User: The target is a DUF4417 domain-containing protein: MKSKDYRSNPLFLRNEFETEGKFQFPRIRKQDVDLFKIRLISATDAKYNDSEENRKKGLHFFVDDYKFLAAYNNPEKFLEKVSQYMFACTPDFSAYADMNYWRQIESVGHSRWCGAFWQSQGVKVIPTIGWSTKASYDFCFDAVEKGSTVAIGMIGCKHAKEEFLAGYREMLRRIEPEAILCVGRPFEEMEGNIIAVDYPAFGKVGR
The starting minibinder is: ARRVVIDIIISPDDDDDDNEEAIRILRAAYREIRDQYRRVRRELRDSGGDDSDELAYDLRYLRRLLKLYRRWIRRRQR

This is the structural model for those sequences.
């Protein structure tokens, strides 16, 4: 393979999709998803050629990161799994406070890229939104079309309650989500149109 | 809080095909949003300018929610 062929590879450049904001994250378009009485399946339980029953579910990624690194690293193969389901939340790549700032930015960029790729292939996509410290507000809400339905996780929440709520309120101001798919039980103080799916303990969501 | 909090909890094992139950729940939420819309509208009228930008924003958001819930209800009535 010649150098010019390698440099034109879309998976090397990752520049195929429209971007938004100073970090040039791929943009996630607003999609109409009916969240009432939905069922979810985790990325841990999802499999190729899944059952008819499971294909009626929405896919979420509130599981350990290493279980879905292929969503970014081998995206065309992983798409075969994702495209089976009614919709997919974008991967929840970690952006913790003790990660270097650039690593947190990279995680968000990878999540947005996966979402844009899936949308380009006809998958219904719900962006997963997360934050670390207030410094992450500079990037973690970027490249989501205002009014979009978004996903958040209460499972395994690492924040003190006040810190979580500050980021949640900032999400509301920046994104103005039409609806919020909440995996886990929300706090009473959370405003907005919240559709909560009450899951047992976080991590590997067993059946 | 300044806006209606809609908090619909879904169990993974619940029967999700009961359209009549779904419509009843959605209509109850719609009425709650409508009542909050009317209260915010009165508050905006009575405010004399204080906080009017925040109240106007809340009113637009509540109007969008009313449209969304009507759409969800209509899908199930088909």
């Amino acid at each position: 393979m010649k150098s010019k062929d390698y440099r034109s590879n879309p998976l090397f450049l990752r520049n195929e999709f429209e971007t938004e904001g100073k970090f040039q994250f791929p943009r996630i378009r607003k999609q109409d998803v009916d969240l009432f009485k939905i069922r979810l399946i985790s990325a841990t339980d999802a499999k190729y050629n899944d059952s008819e029953e499971n294909r009626k579910k929405g896919l979420h990624f509130f599981v350990d990161d290493y279980k879905f690194l292929a969503a970014y690293n081998n995206p065309e193969k992983f798409l075969e799994k994702v495209s089976q389901y009614m919709f997919a939340c974008t991967p929840d790549f970690s952006a913790y406070a003790d990660m270097n700032y650039w690593r947190q930015i990279e995680s968000v960029g990878h999540s947005r890229w996966c979402g844009a790729f899936w949308q380009s292939q006809g998958v219904k996509v719900i962006p997963t939104i997360g934050w670390s410290t207030k410094a992450s507000y500079d990037f973690c809400f970027d490249a989501v079309e205002k009014g979009s339905t978004v996903a958040i996780g209460m499972i395994g929440c690492k924040h003190a309650k006040e810190e979580f709520l500050a980021g949640y309120r900032e999400m509301l101001r920046r994104i103005e989500p039409e609806a919020i798919l909440c995996v886990g039980r929300p706090f009473e103080e959370m405003e907005g149109n919240i559709i909560a799916v009450d899951y047992p303990a976080f991590g590997k969501v067993g059946r | 809080a300044r806006r209606v909090v809609i908090d619909i909890i879904i169990s993974p094992d619940d029967d999700d095909d009961d359209n009549e139950e779904a419509i009843r729940i959605l209509r109850a939420a719609y009425r709650e949003i409508r009542d909050q819309y009317r209260r915010v509208r009165r508050e905006l009228r009575d405010s004399g300018g204080d906080d009017s930008d925040e109240l106007a924003y809340d009113l637009r958001y509540l109007r969008r929610l009313l449209k969304l819930y009507r759409r969800w209800i209509r899908r199930r009535q088909r």
Where do they meet?

Expert: Every structure and binding outcome here is computed rather than measured. The binder's strand pairs with the target's backbone along Gly192, Ile194, Ala196 and Asp198. Its first helix rests against target Phe36, while its second reaches target Asn193 and an acidic patch of Asp32, Asp34 and Glu178.

User: Does the binder mutation Ile10Leu disrupt association with the target?

Expert: Yes, association is predicted to suffer, so the starting design remains the current lead. In the strand, Ile10 touches target Phe36 and Lys37 and forms backbone hydrogen bonds with Ala196 and Asp198. Leucine generally favors strands less, but the variant cannot be placed reliably, leaving the cause uncertain.

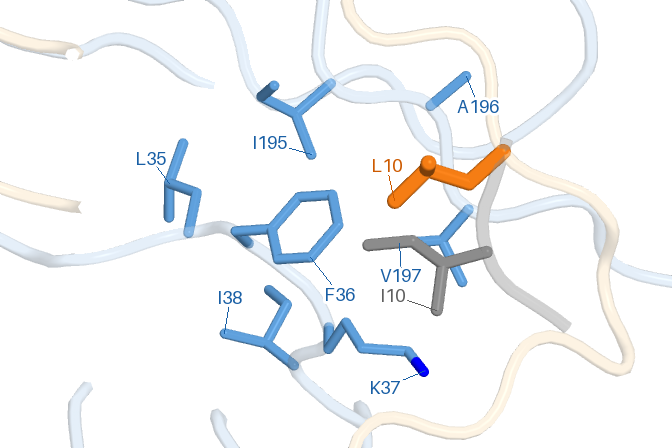
Ile10Leu is overlaid on the earlier pose near target Phe36 and Lys37, with the old side chain gray, the new orange and target residues blue. These views use one predicted model apiece and draw its polar contacts as dashes; the text counts only contacts that most of the models share.

User: Is my colleague right that Asp7Val binds more poorly than the current lead?

Expert: No, it is predicted to bind more strongly, and is kept. Strand residue Asp7 only grazes target Pro186 and Ile194, whereas valine packs against Ile194. A nonpolar, strand-favoring side chain probably suits that neighbor better than a charge.

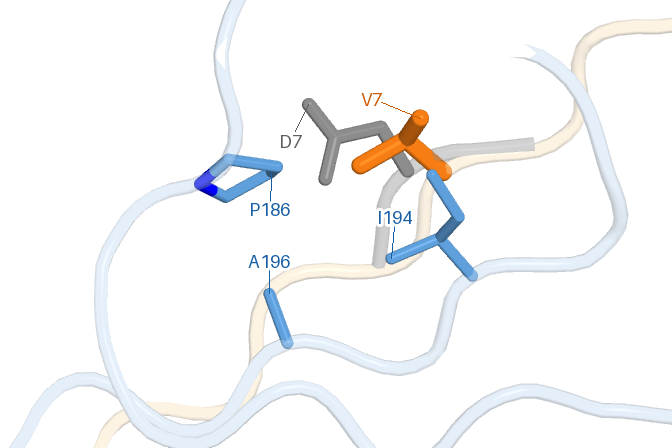
Asp7Val is shown with target Pro186, Ile194 and Ala196.

User: Does Arg76His enhance binding?

Expert: No, predicted binding is about the same, and Arg76 stays. From the second helix, arginine forms a salt bridge with target Asp34 and contacts both the backbone and side chain of Phe36. Histidine instead hydrogen-bonds to Asp34, which may be compensation enough.

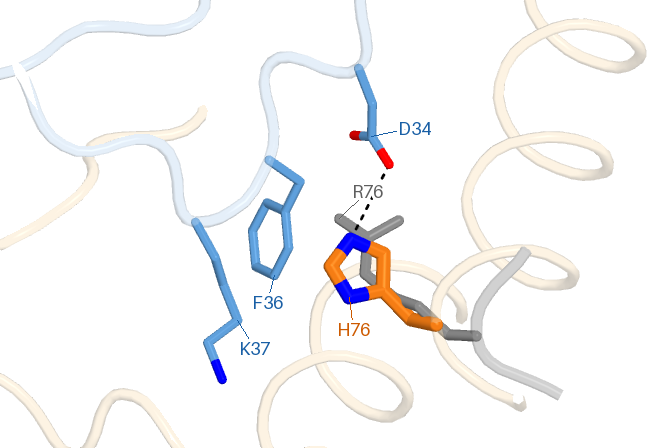
Arg76His is shown with target Asp34, Phe36 and Lys37.

User: Is Val5Lys/Ile10Leu neutral for binding?

Expert: No, it is predicted to be beneficial, and both strand mutations carry forward. Lys5 retains valine's contact with target Glu191 and adds a hydrogen bond to the Glu188 backbone. Leu10 trades target Ile38 for Val197 and loses the backbone bond to Asp198. Since Ile10Leu alone hurt earlier, Lys5 is the likelier contributor, though the background has changed.

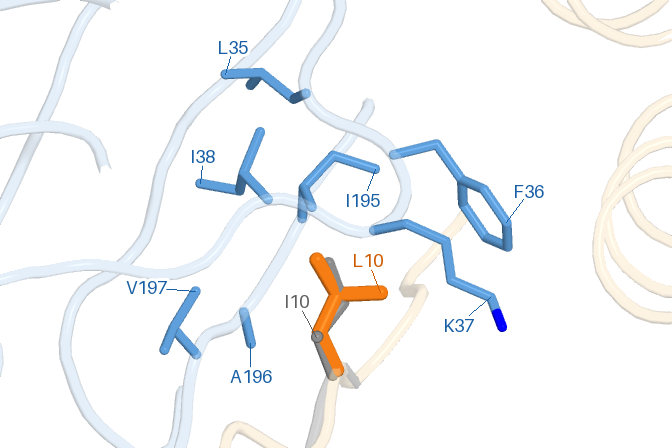
Ile10Leu is shown with target Phe36, Lys37, Ile195 and Val197.

User: True or false: Leu68Asn would outperform the current lead.

Expert: False, it is expected to bind far worse and is dropped. Leu68, in the second helix, lies against target Glu178. The variant has no dependable pose, but polar asparagine may sacrifice both packing and helix stability.

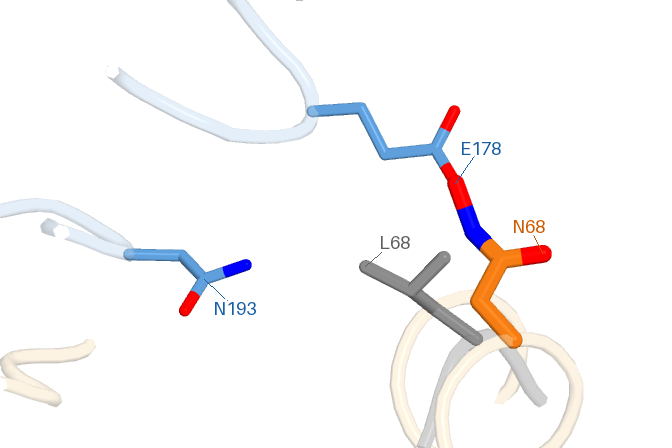
Leu68Asn is shown with target Glu178 and Asn193.

User: What happens to binding with Ala22Asp/Tyr57Leu?

Expert: Predicted binding improves, making this the current lead. In the first helix, Asp22 preserves alanine's contact with target Phe36 and adds packing and a salt bridge with Lys37. In the second, Tyr57 touches target Glu176, while Leu57 finds no lasting partner. The new charge pair plausibly helps, but this trial cannot separate the mutations.

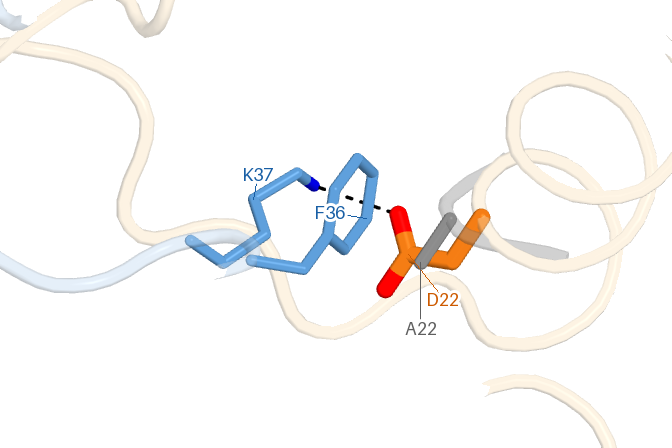
Ala22Asp is shown with target Phe36 and Lys37.

User: Does Lys5Val disrupt association?

Expert: Yes, modelled association weakens, so Lys5 stays. Valine still touches target Glu191 but cannot hydrogen-bond to the Glu188 backbone, and binder Ile6 loses contact with target Asn193. This reversal isolates lysine's contribution, suggesting that its long, positive side chain suits this acidic loop.

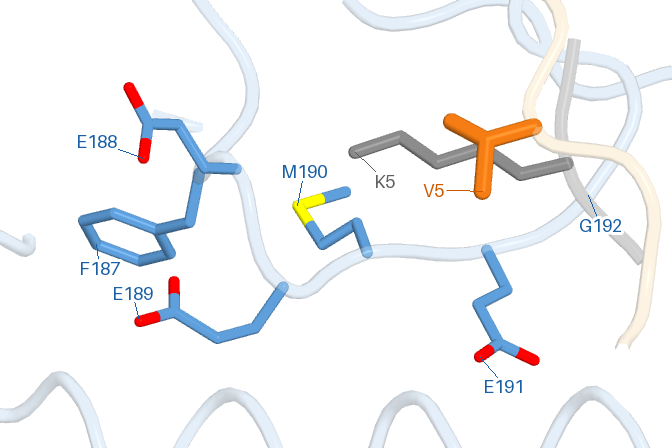
Lys5Val is shown with target Glu188 and Glu191.

User: My colleague thinks Val4Phe binds more poorly than the current lead. Is that so?

Expert: Yes, the prediction agrees, and Val4 is retained. Sitting in the loop before the strand, valine makes a backbone hydrogen bond with target Gly192. Phenylalanine loses it and merely brushes Glu191 and Gly192, perhaps because its bulk displaces the backbone.

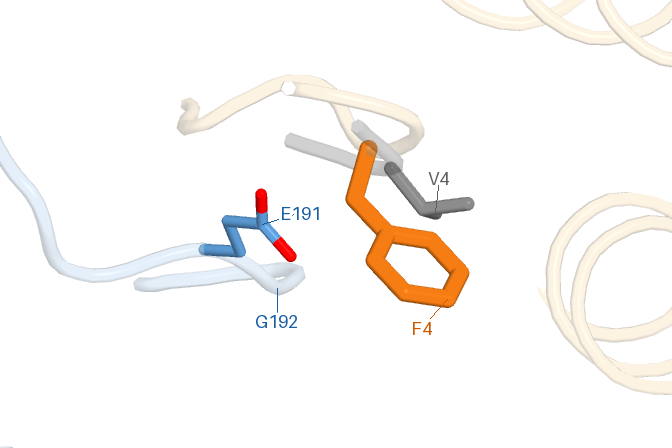
Val4Phe is shown with target Glu191 and Gly192.

User: Does Arg64Gln/Tyr69Ser enhance binding?

Expert: No, it greatly reduces predicted binding, and neither second-helix mutation is kept. Arg64 only skims target Gly147 and Glu176, whereas Tyr69 packs against and hydrogen-bonds to target Asn193. Losing the ring may matter more, but the variant has no reliable pose and neither mutation is isolated.

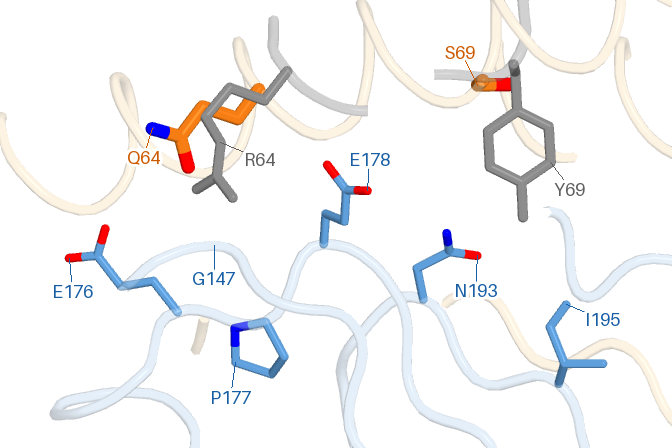
Arg64Gln/Tyr69Ser is shown with target Gly147, Glu176 and Asn193.

User: Is Tyr69Phe a neutral change?

Expert: No, it is predicted to be detrimental, so Tyr69 stays. Phenylalanine still rests on target Asn193 but lacks the hydroxyl that bonds to it, and binder Ile6 also loses its Asn193 contact. The ring alone appears insufficient.

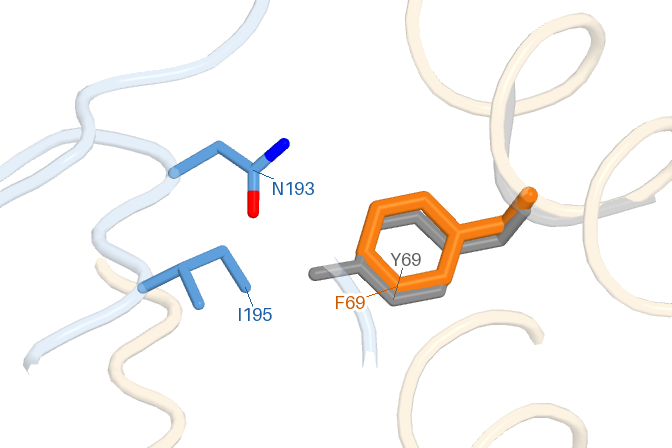
Tyr69Phe is shown with target Asn193 and Ile195.

User: True or false: Tyr61Leu would outperform the current lead.

Expert: True, it is predicted to bind better and is adopted. Tyr61, in the second helix, hydrogen-bonds to the backbone of target Pro177, which leucine hardly reaches. The contacts do not explain the gain.

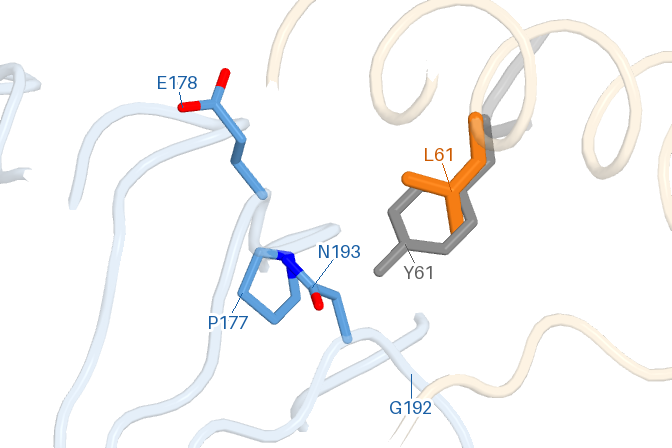
Tyr61Leu is shown with target Pro177, Gly192 and Asn193.

User: What happens when the binder carries Val4Leu?

Expert: Predicted binding deteriorates sharply, so it is dropped. The backbone bond to target Gly192 survives, and binder Leu10 and Leu61 gain contacts with target Ile38 and Glu176, respectively. However, binder Lys5 and Ile6 lose their packing against target Glu191 and Asn193. The larger side chain may shift the start of the strand.

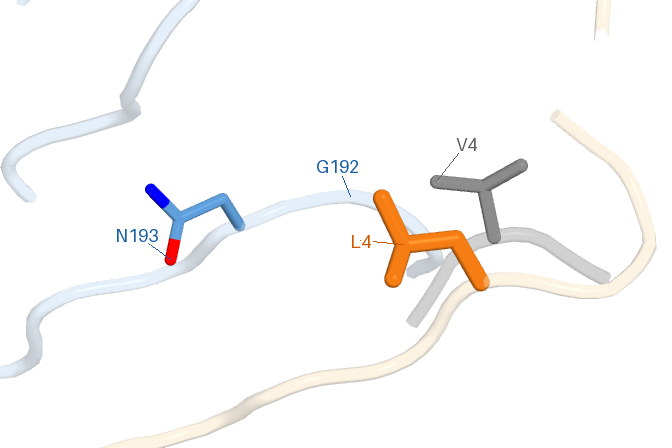
Val4Leu is shown with target Gly192 and Asn193.

User: Does Pro12Thr/Arg76Glu disrupt association?

Expert: Yes, severely in the prediction, and the current lead stands. Loop residue Pro12 lies against target Tyr199, while threonine only grazes Lys37 and Arg39. Glu76 still touches target Phe36 but loses the bond to its backbone and swaps the Asp34 salt bridge for one with Lys37. Binder Arg75 gains contact with Phe36 as binder Ile8 and Asp22 lose theirs. Repulsion near Asp34, lost proline packing or both could be responsible.

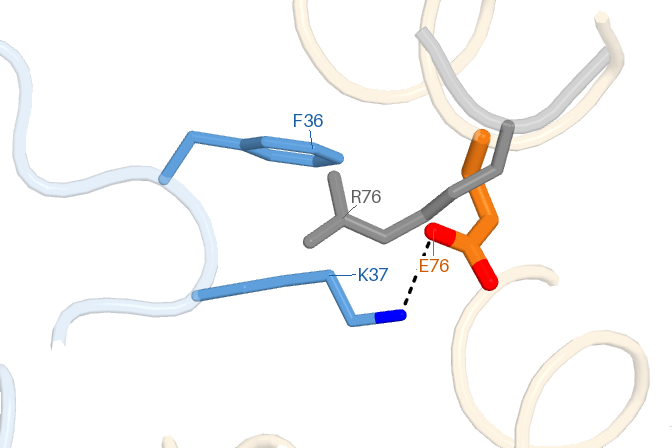
Arg76Glu is shown with target Phe36 and Lys37, with the old binder overlaid on the new pose.

User: Does Asp50Glu bind more poorly, as my colleague suspects?

Expert: No, computed binding is comparable, and Asp50 stays. Neither residue at this loop position steadily touches the target, and the charge is unchanged.

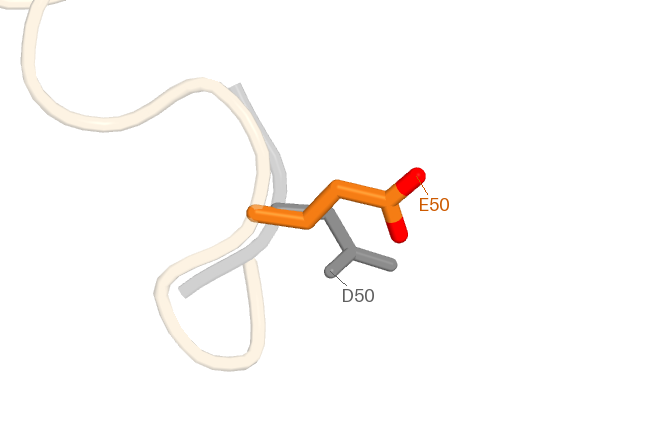
Asp50Glu is shown with no target residue close enough to draw.

User: Does Val4Leu/Arg78Gln enhance binding?

Expert: No, it reduces predicted binding and is not kept. Leu4 again preserves the backbone bond to target Gly192, while binder Leu10 gains target Ile38 and binder Ile6 loses target Asn193. The decline is milder than with Val4Leu alone, which terminal position 78 cannot explain through direct contact, since neither arginine nor glutamine steadily engages the target.

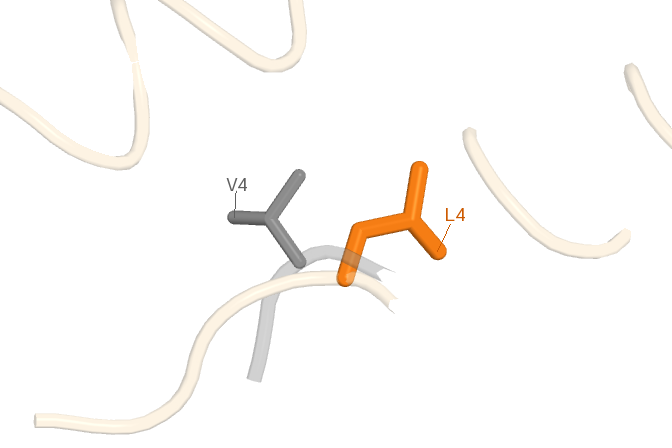
Val4Leu is shown with no target residue near enough to draw.

User: Which design is best overall?

Expert: The one carrying Val5Lys/Asp7Val/Ile10Leu/Ala22Asp/Tyr57Leu/Tyr61Leu has a confidently modelled interface and is predicted to bind far better than the start.
Its sequence is: ARRVKIVIILSPDDDDDDNEEDIRILRAAYREIRDQYRRVRRELRDSGGDDSDELALDLRLLRRLLKLYRRWIRRRQR

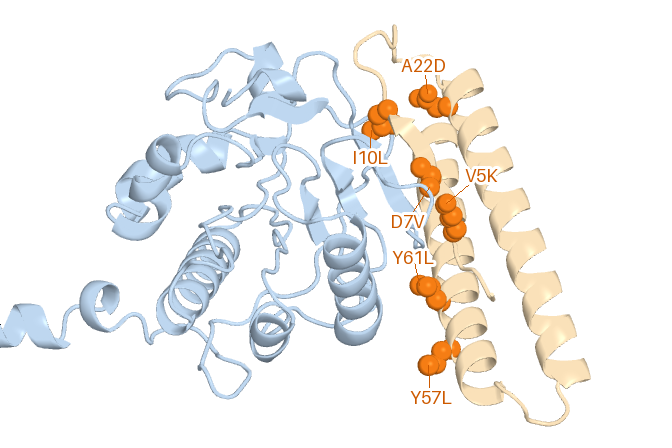
The whole complex shows the target pale blue, the binder pale orange and side chains that differ from the start as orange spheres.

User: What does this target want from a binder?

Expert: The predictions favor a strand paired along target Gly192 to Ala196, with nonpolar side chains at binder positions 6, 7, 8 and 10. Before these, they favor compact valine at 4 and lysine at 5, reaching the target's acidic loop.

On the helices, they favor leucine at 68 against target Glu178 and tyrosine at 69, hydroxyl included, against target Asn193. Leucine beats tyrosine at 61 for unclear reasons. The best model also covers target Phe36 with binder Ile25, Leu26 and Trp72, pairs binder Asp22 with target Lys37, and meets the acidic patch with binder Arg71, Arg75 and Arg76. Of these, only 76 is varied alone, and it tolerates histidine.

The predictions disfavor larger residues at 4, aspartate at 7, asparagine at 68, removing the hydroxyl at 69, and combining threonine at 12 with glutamate at 76.